Substitution Analysis of a Nanobody Interface

The target was the NADH:ubiquinone oxidoreductase intermediate-associated protein 30 domain-containing protein from Mesangiospermae.

Target sequence: MQFDGFIDLEAYDTIALRIKGDGRCYISTIYTENWVNSPGQMEDNSWQSFVFVPKDNWYIAKIPLDHYLPTWRGNVIEAKLEMNPSRILGMSLSVNADGGVPGANSGPGDFKLEIDWIKALRTQ

Starting nanobody, numbered sequentially: QVQLQESGGGLVQPGGSLRLSCAASGSISRAQQVGWYRQPPGKQREWVATIDIFGDIAYADSVKGRFAISRDNAKNTVYLQMNDLKPEDTAVYYCNALYRRSESWGQGTQVTVSS

The two are predicted to dock like this:
């Protein structure tokens, strides 16, 4: 999901999602303003955290914003970077591509996820 | 990667109680959540209970009111108190810890509820 302009979450510290799914572990991604200004390269900052999604049960997953790790092409960047919560461009949930277990008929192609709401919280 | 080891499983009659423990080789206070899952014979693994980093607890509908999850951050241990056990609670019980980009599972402990 991409937003028109920036979403400002500076007043908040946590993302909460009410979700019901298939028991897979998903990846929550937050996209922020692109801040790499190298000639010939355009890279968005992405920040990722795992999210557990229980099978057939509505569950409220809460992810502290400071638990999101900076990533590039699926790899954690070891730089000590902090997300700017006032410059959020978009959010997504994705299936972990390596989450296919041996013997599963569904593999990485089949999944089921229901989202009731996504909210920002201040927990202090 | 944190290692998890469950203990406390066994054979119990219906209506009985068991307390499961999950010892972690590292900090569980920094996990986004810790919890218990179970795999009944011939069935897929299913969620039982979680405690998140904020201390909030959630249970699957099938165990609410009968099971209680707790943790001791100083001992890096998660507990599952199981009361009023039923034959359908028979399963291998697994401890799980979810960190920012890593996930740990224990090897499981068998719980059998049989008359």
């Amino acid at each position: 999901m991409q937003f028109d302009g920036f979403i400002d979450l500076e007043a908040y510290d946590t993302i909460a999602l009410r979700i019901k799914g298939d028991g897979r572990c998903y990846i929550s991604t937050i996209y922020t303003e692109n801040w790499v200004n190298s000639p010939g390269q355009m890279e968005d900052n992405s920040w990722q955290s795992f999210v557990f999604v229980p099978k057939d049960n509505w569950y409220i997953a809460k992810i502290p914003l400071d638990h999101y790790l900076p990533t590039w092409r699926g790899n954690v960047i070891e730089a000590k970077l902090e997300m700017n919560p006032s410059r959020i461009l978009g959010m997504s949930l994705s299936v972990n591509a390596d989450g296919g277990v041996p013997g599963a008929n569904s593999g990485p192609g089949d999944f089921k996820l229901e989202i009731d709401w996504i909210k920002a919280l201040r927990t202090q | 990667q944190v290692q998890l080891q469950e203990s406390g499983g066994g054979l119990v009659q219906p209506g009985g109680s068991l307390r499961l423990s999950c010892a972690a080789s590292g900090s569980i206070s920094r996990a986004q959540q810790v919890g218990w899952y179970r795999q009944p014979p011939g069935k897929q693994r299913e969620w039982v209970a979680t405690i998140d980093i904020f201390g909030d607890i959630a249970y699957a509908d099938s165990v609410k009111g009968r099971f209680a999850i707790s943790r001791d951050n100083a001992k890096n241990t998660v507990y599952l108190q199981m009361n009023d056990l039923k034959p359908e609670d028979t399963a291998v019980y697994y401890c799980n810890a979810l960190y920012r980009r890593s996930e740990s599972w224990g090897q499981g402990t068998q719980v059998t509820v049989s008359s």

All structures and binding outcomes below were computed, and none was measured experimentally.

1. Binding after Q32I and T50W was predicted to be weaker than that of the starting nanobody. Binder Gln32 had hydrogen-bonded to target Ser49 and the Phe50 backbone, and binder Thr50 to target Tyr59. The mutant could not be placed reliably, perhaps because isoleucine lacks polar side-chain groups or tryptophan was too bulky.

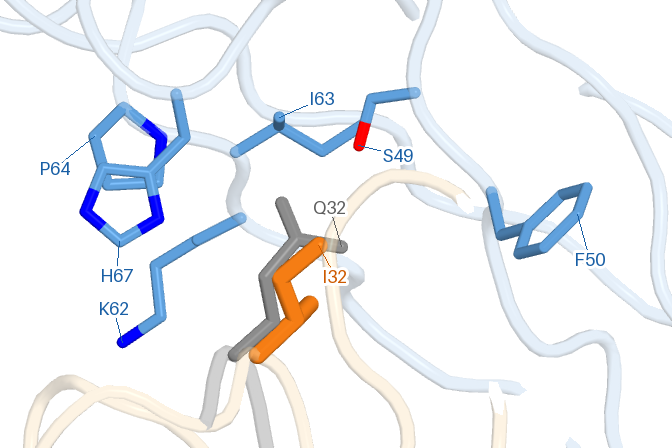
Q32I near target Ser49, Phe50 and His67, with the old side chain gray, the new one orange and target residues blue. Only one of the repeated predictions is pictured each time, with dashes for its possible hydrogen bonds; the text counts only contacts that most of the models share.

2. Calculations indicated that T50L, D52E and R101H disfavored complex formation relative to the starting design. Binder Asp52 had formed a salt bridge with target Lys62, while binder Arg101 had hydrogen-bonded to target Gln48 and lain against Phe50, Leu69 and Val76. No dependable complex emerged to show which substitution mattered.

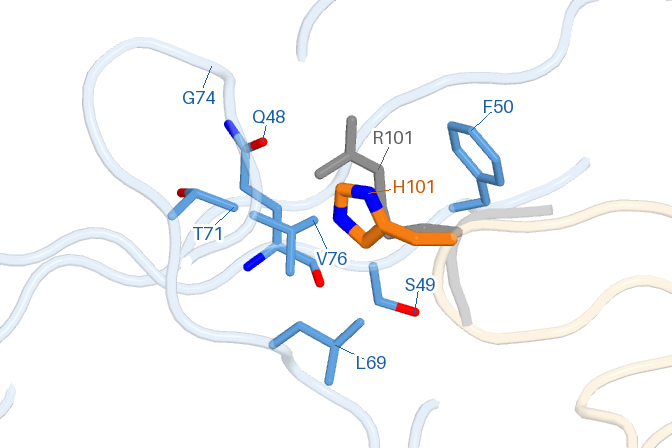
R101H beside target Gln48, Phe50, Leu69 and Val76.

3. With F54G and L98D, the modelled binder gripped the target less well than the starting design. Binder Phe54 had covered target Thr14, Lys62, Pro64 and Thr123, and binder Leu98 had met target Phe50. The mutant's position was uncertain, but removing a ring and putting a charge beside a nonpolar surface were both plausible costs.

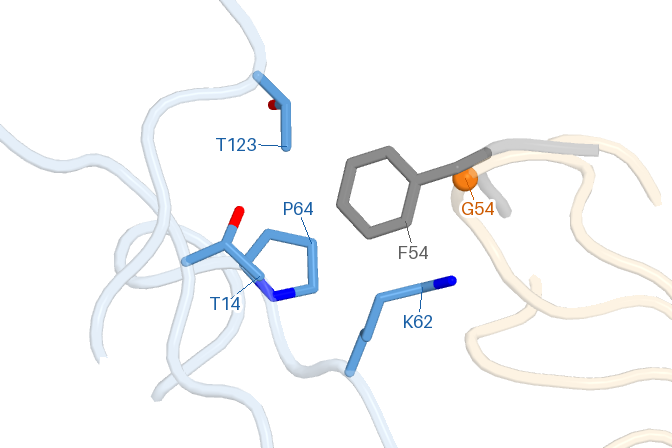
F54G, overlaid on the earlier design's pose, with target Thr14, Lys62, Pro64 and Thr123.

4. A31K and I53L were expected to improve binding greatly, and this mutant became the current lead. Binder Lys31 grazed target His67, where alanine had made no steady contact, and binder Leu53 rested on target Pro64 as isoleucine had. Elsewhere, binder Thr50 and Leu98 gained packing against target Phe52 and Cys25, respectively, and binder Asp61 hydrogen-bonded to target Asn57. Binder Gln32 and Gln33 lost their hydrogen bonds to the target. The benefit may therefore have come from a resettling of the wider interface.

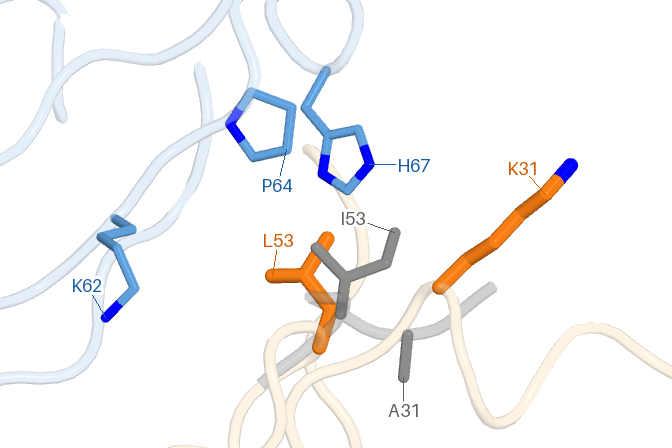
I53L and A31K with target Lys62, Pro64 and His67.

5. The computed change in binding for L98I, Y99H and R100K was a decrease from the current lead. Binder Ile98 did not reach target Cys25, and binder His99 only brushed target His67, against which tyrosine had packed. Binder Lys100 kept its backbone hydrogen bond with target Phe50 but lost arginine's bond to the Asp66 backbone. A new salt bridge from binder Lys31 to target Asp66 apparently failed to compensate.

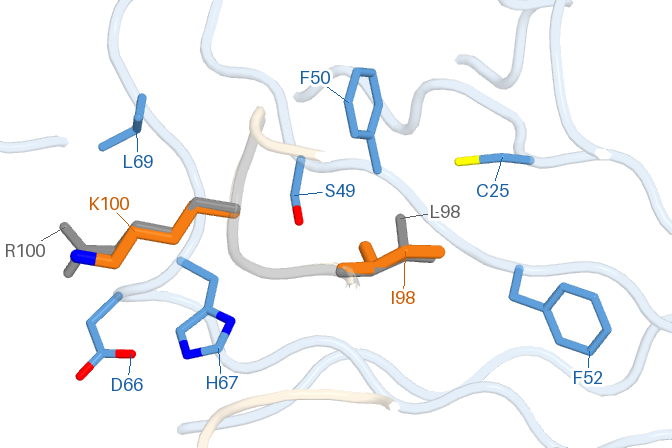
R100K and L98I with target Cys25, Phe50, Asp66 and His67.

6. The Q33N, R100K and R101L mutant was predicted to bind about as well as the current lead, which was retained. Binder position 33 remained marginal, and Lys100 again lacked the bond to target Asp66. Binder Leu101 gave up hydrogen bonds to target Gln48 and Gly74 but packed along Gln48, Ser49, Phe50 and Leu69, suggesting that nonpolar contact could serve here.

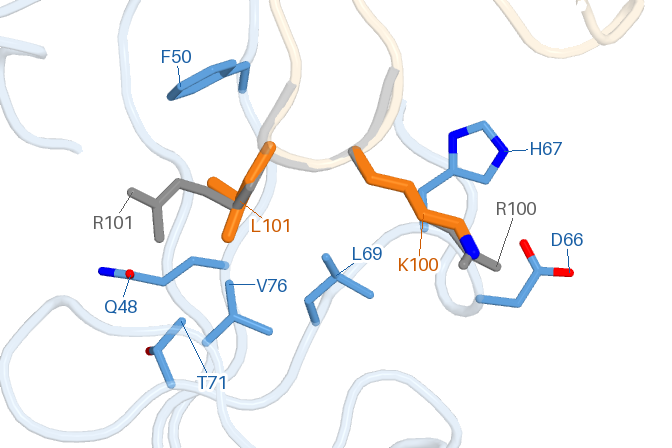
R101L and R100K near target Gln48, Phe50, Asp66 and Leu69.

7. Predicted binding after F54Y, Y99F and R101K was about the same, leaving the current lead in place. Binder Tyr54 hydrogen-bonded to target Thr14 but lost packing against Thr123, while binder Lys101 reproduced arginine's contacts. Binder Phe99 still lay against target His67, implying that the tyrosine hydroxyl was dispensable.

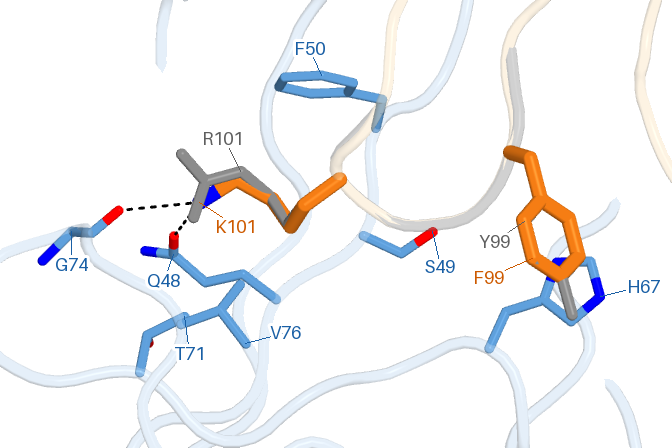
R101K and Y99F with target Gln48, Phe50, His67 and Gly74.

8. Calculations indicated that D52E, Y99L and E103G strongly disfavored complex formation. In the current lead, binder Asp52 paired with target Lys62, binder Tyr99 met target His67, and binder Glu103 skimmed target Phe50. No reliable arrangement was found for the mutant, so the longer acid, lost ring and flexible glycine all remained possible causes.

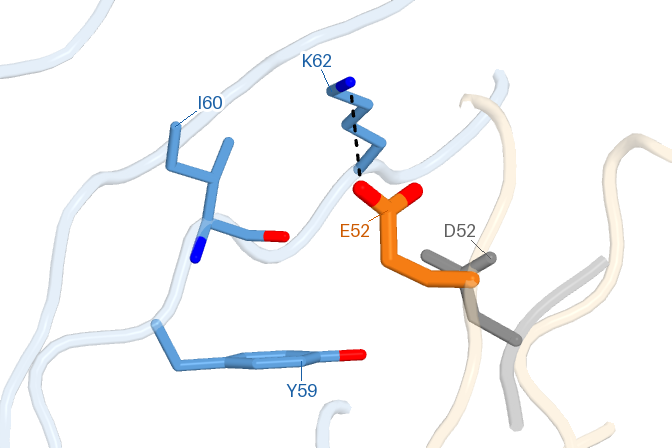
D52E beside target Tyr59, Ile60 and Lys62.

9. With D52E and Y99E, the modelled binder held the target far less firmly than the current lead. Binder Glu52 lay against target Tyr59 instead of pairing with Lys62, so conserving charge did not conserve the salt bridge. Binder Glu99 scarcely reached target His67. Either loss could have contributed, and recovery of binder Gln32's original hydrogen bonds did not rescue the mutant.

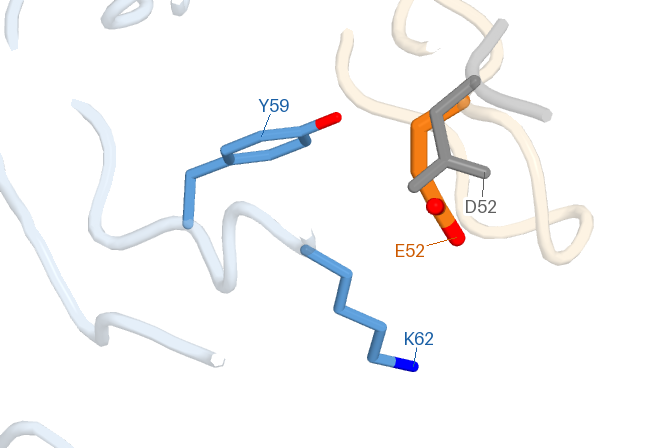
D52E with target Tyr59 and Lys62.

10. L98I, S102T and E103L were expected to leave binding essentially unchanged and were not kept. Binder Ile98 lost target Cys25 while retaining Phe50 and Phe52, and binder position 102 stayed peripheral. Binder Leu103 packed against target Phe50, which glutamate had only grazed, so a small gain may have offset a small loss.

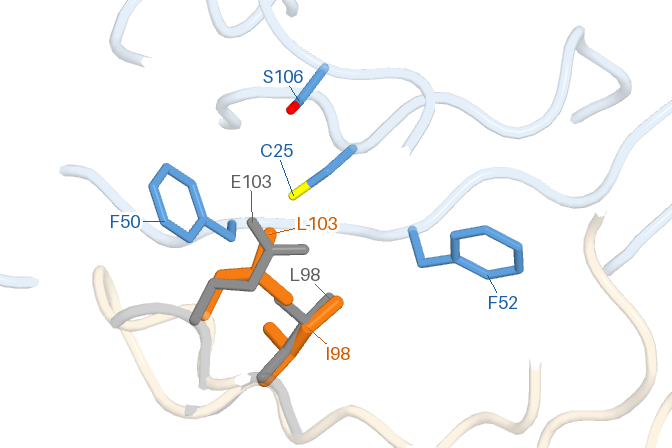
L98I and E103L near target Cys25, Phe50 and Phe52.

11. For F54L, Y99P and S102K, computed binding fell far below that of the current lead. The substitutions removed the binder rings that had met target Lys62 and His67, and proline may also have distorted the CDR3 loop. Without a trustworthy model of the complex, these explanations remained tentative.

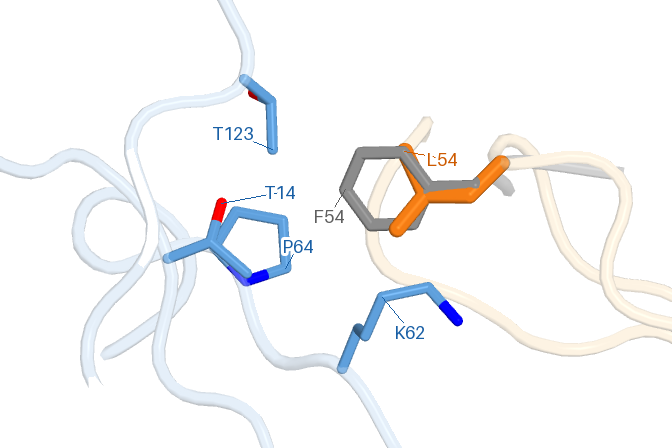
F54L, overlaid on the earlier design's pose, with target Thr14, Lys62, Pro64 and Thr123.

12. The R100Y and S102Y mutant was predicted to bind less tightly than the current lead. Binder Tyr100 preserved the backbone bond with target Phe50 but not arginine's bond to Asp66, and binder Tyr99 lost its packing against target His67. These losses seemed to outweigh new contact between binder Tyr102 and target Leu69.

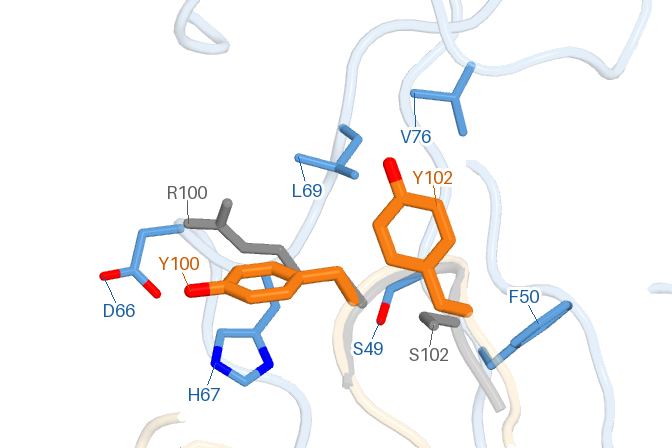
R100Y and S102Y with target Phe50, Asp66, His67 and Leu69.

13. Binding after Y99L and R100I was predicted to be much weaker than that of the current lead. Both original binder residues had lain against target His67, and arginine had also bonded to the target Asp66 backbone. The mutant had no well-defined placement, possibly because aliphatic side chains supplied neither a flat ring nor a hydrogen-bond donor.

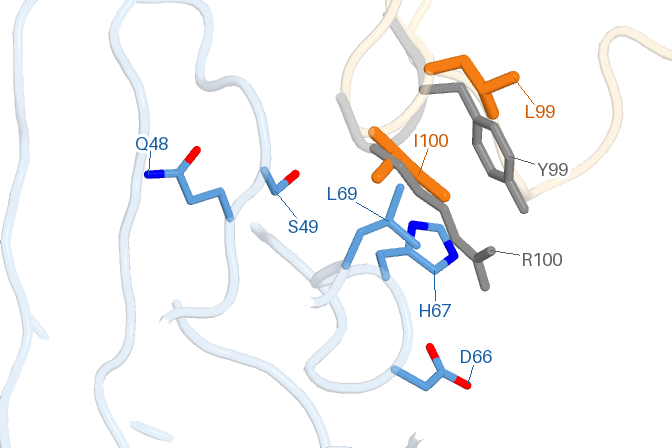
R100I and Y99L near target Asp66, His67 and Leu69.

14. Calculations indicated that F54P and R100P strongly disfavored complex formation relative to the current lead. Binder Pro54 retained target Lys62 but lost Thr14 and Thr123. Binder Pro100 kept the backbone bond with target Phe50 but lost the bond to Asp66. The three contacts gained in mutant 4 also disappeared, suggesting that the prolines disturbed the overall fit.

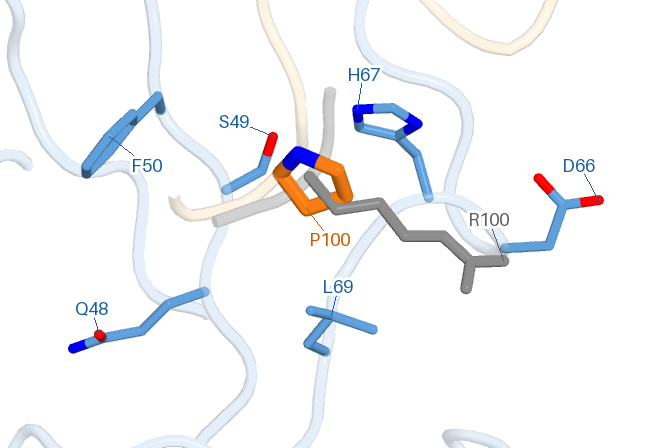
R100P with target Phe50, Asp66, His67 and Leu69.

15. With T50L and L98I, the modelled binder gripped about as well as the current lead and did not replace it. Binder Leu50 met target Pro54 and Tyr59, whereas threonine had met Phe52, and binder Ile98 again lost target Cys25. Binder Asp52 gained a hydrogen bond to target Tyr59. The exchanges appeared to balance.

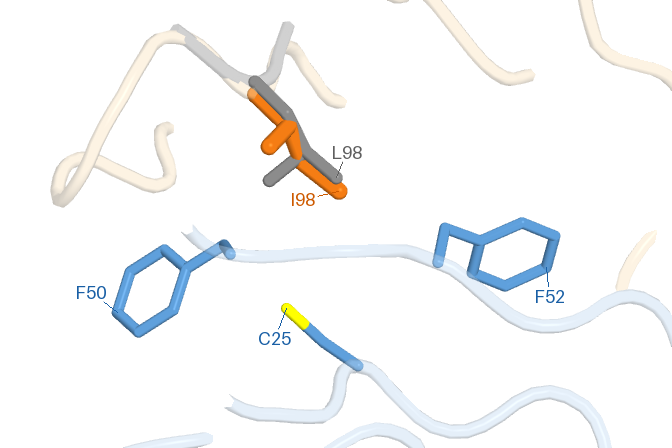
L98I beside target Cys25, Phe50 and Phe52.

16. L98I, R101L and E103I were expected to improve binding over the current lead and were carried forward. Binder Leu101 traded arginine's hydrogen bonds for packing that extended across target Gln48, Ser49, Phe50 and Leu69. Binder Ile103 settled against target Phe50, which glutamate had only skimmed, while binder Ile98 kept just faint contact with target Phe50 and Phe52. Joint nonpolar coverage from positions 101 and 103 may have helped, although no substitution was isolated.

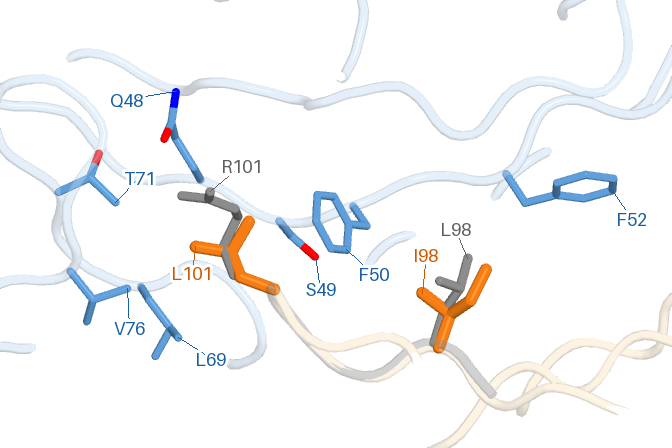
R101L and L98I with target Gln48, Phe50, Phe52 and Leu69.

Mutant 16 was the best design overall. It carried A31K, I53L, L98I, R101L and E103I, had a confidently modelled interface, and was predicted to bind far better than the starting nanobody.

Final sequence: QVQLQESGGGLVQPGGSLRLSCAASGSISRKQQVGWYRQPPGKQREWVATIDLFGDIAYADSVKGRFAISRDNAKNTVYLQMNDLKPEDTAVYYCNAIYRLSISWGQGTQVTVSS

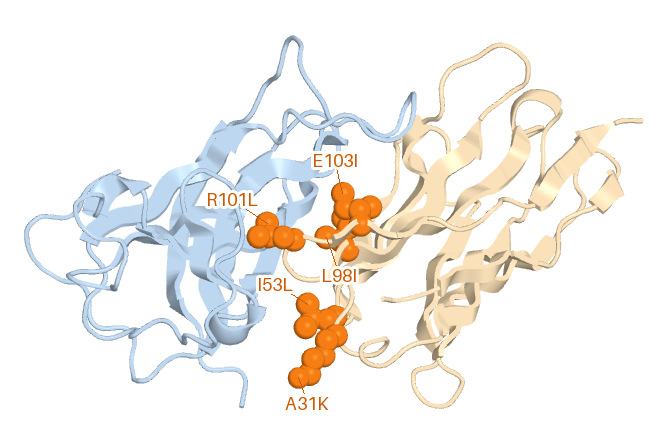
The final complex, with the target pale blue, the binder pale orange and side chains differing from the start as orange spheres.

Because substitutions were always combined, preferences at single positions remained inferences. In the binder's CDR2, the predictions favored Asp52 and Asp56 paired with target Lys62, an aromatic residue at 54 beside that lysine, and Leu53 against target Pro64, accompanied by binder Lys31 in CDR1. In the framework, binder Trp47 covered target Phe52 and Pro54, and binder Asp61 bonded to target Asn57.

In CDR3, the predictions favored tyrosine or phenylalanine at 99 against target His67, arginine at 100 bonding to the backbones of target Phe50 and Asp66, and aliphatic residues at both 101 and 103 around target Phe50. Lysine at 100 was tolerated in one combination. The choices to avoid were those seen only in mutants with weaker predicted binding, notably glutamate at binder position 52, nonaromatic residues at 54 or 99, aspartate at 98, and uncharged residues at 100.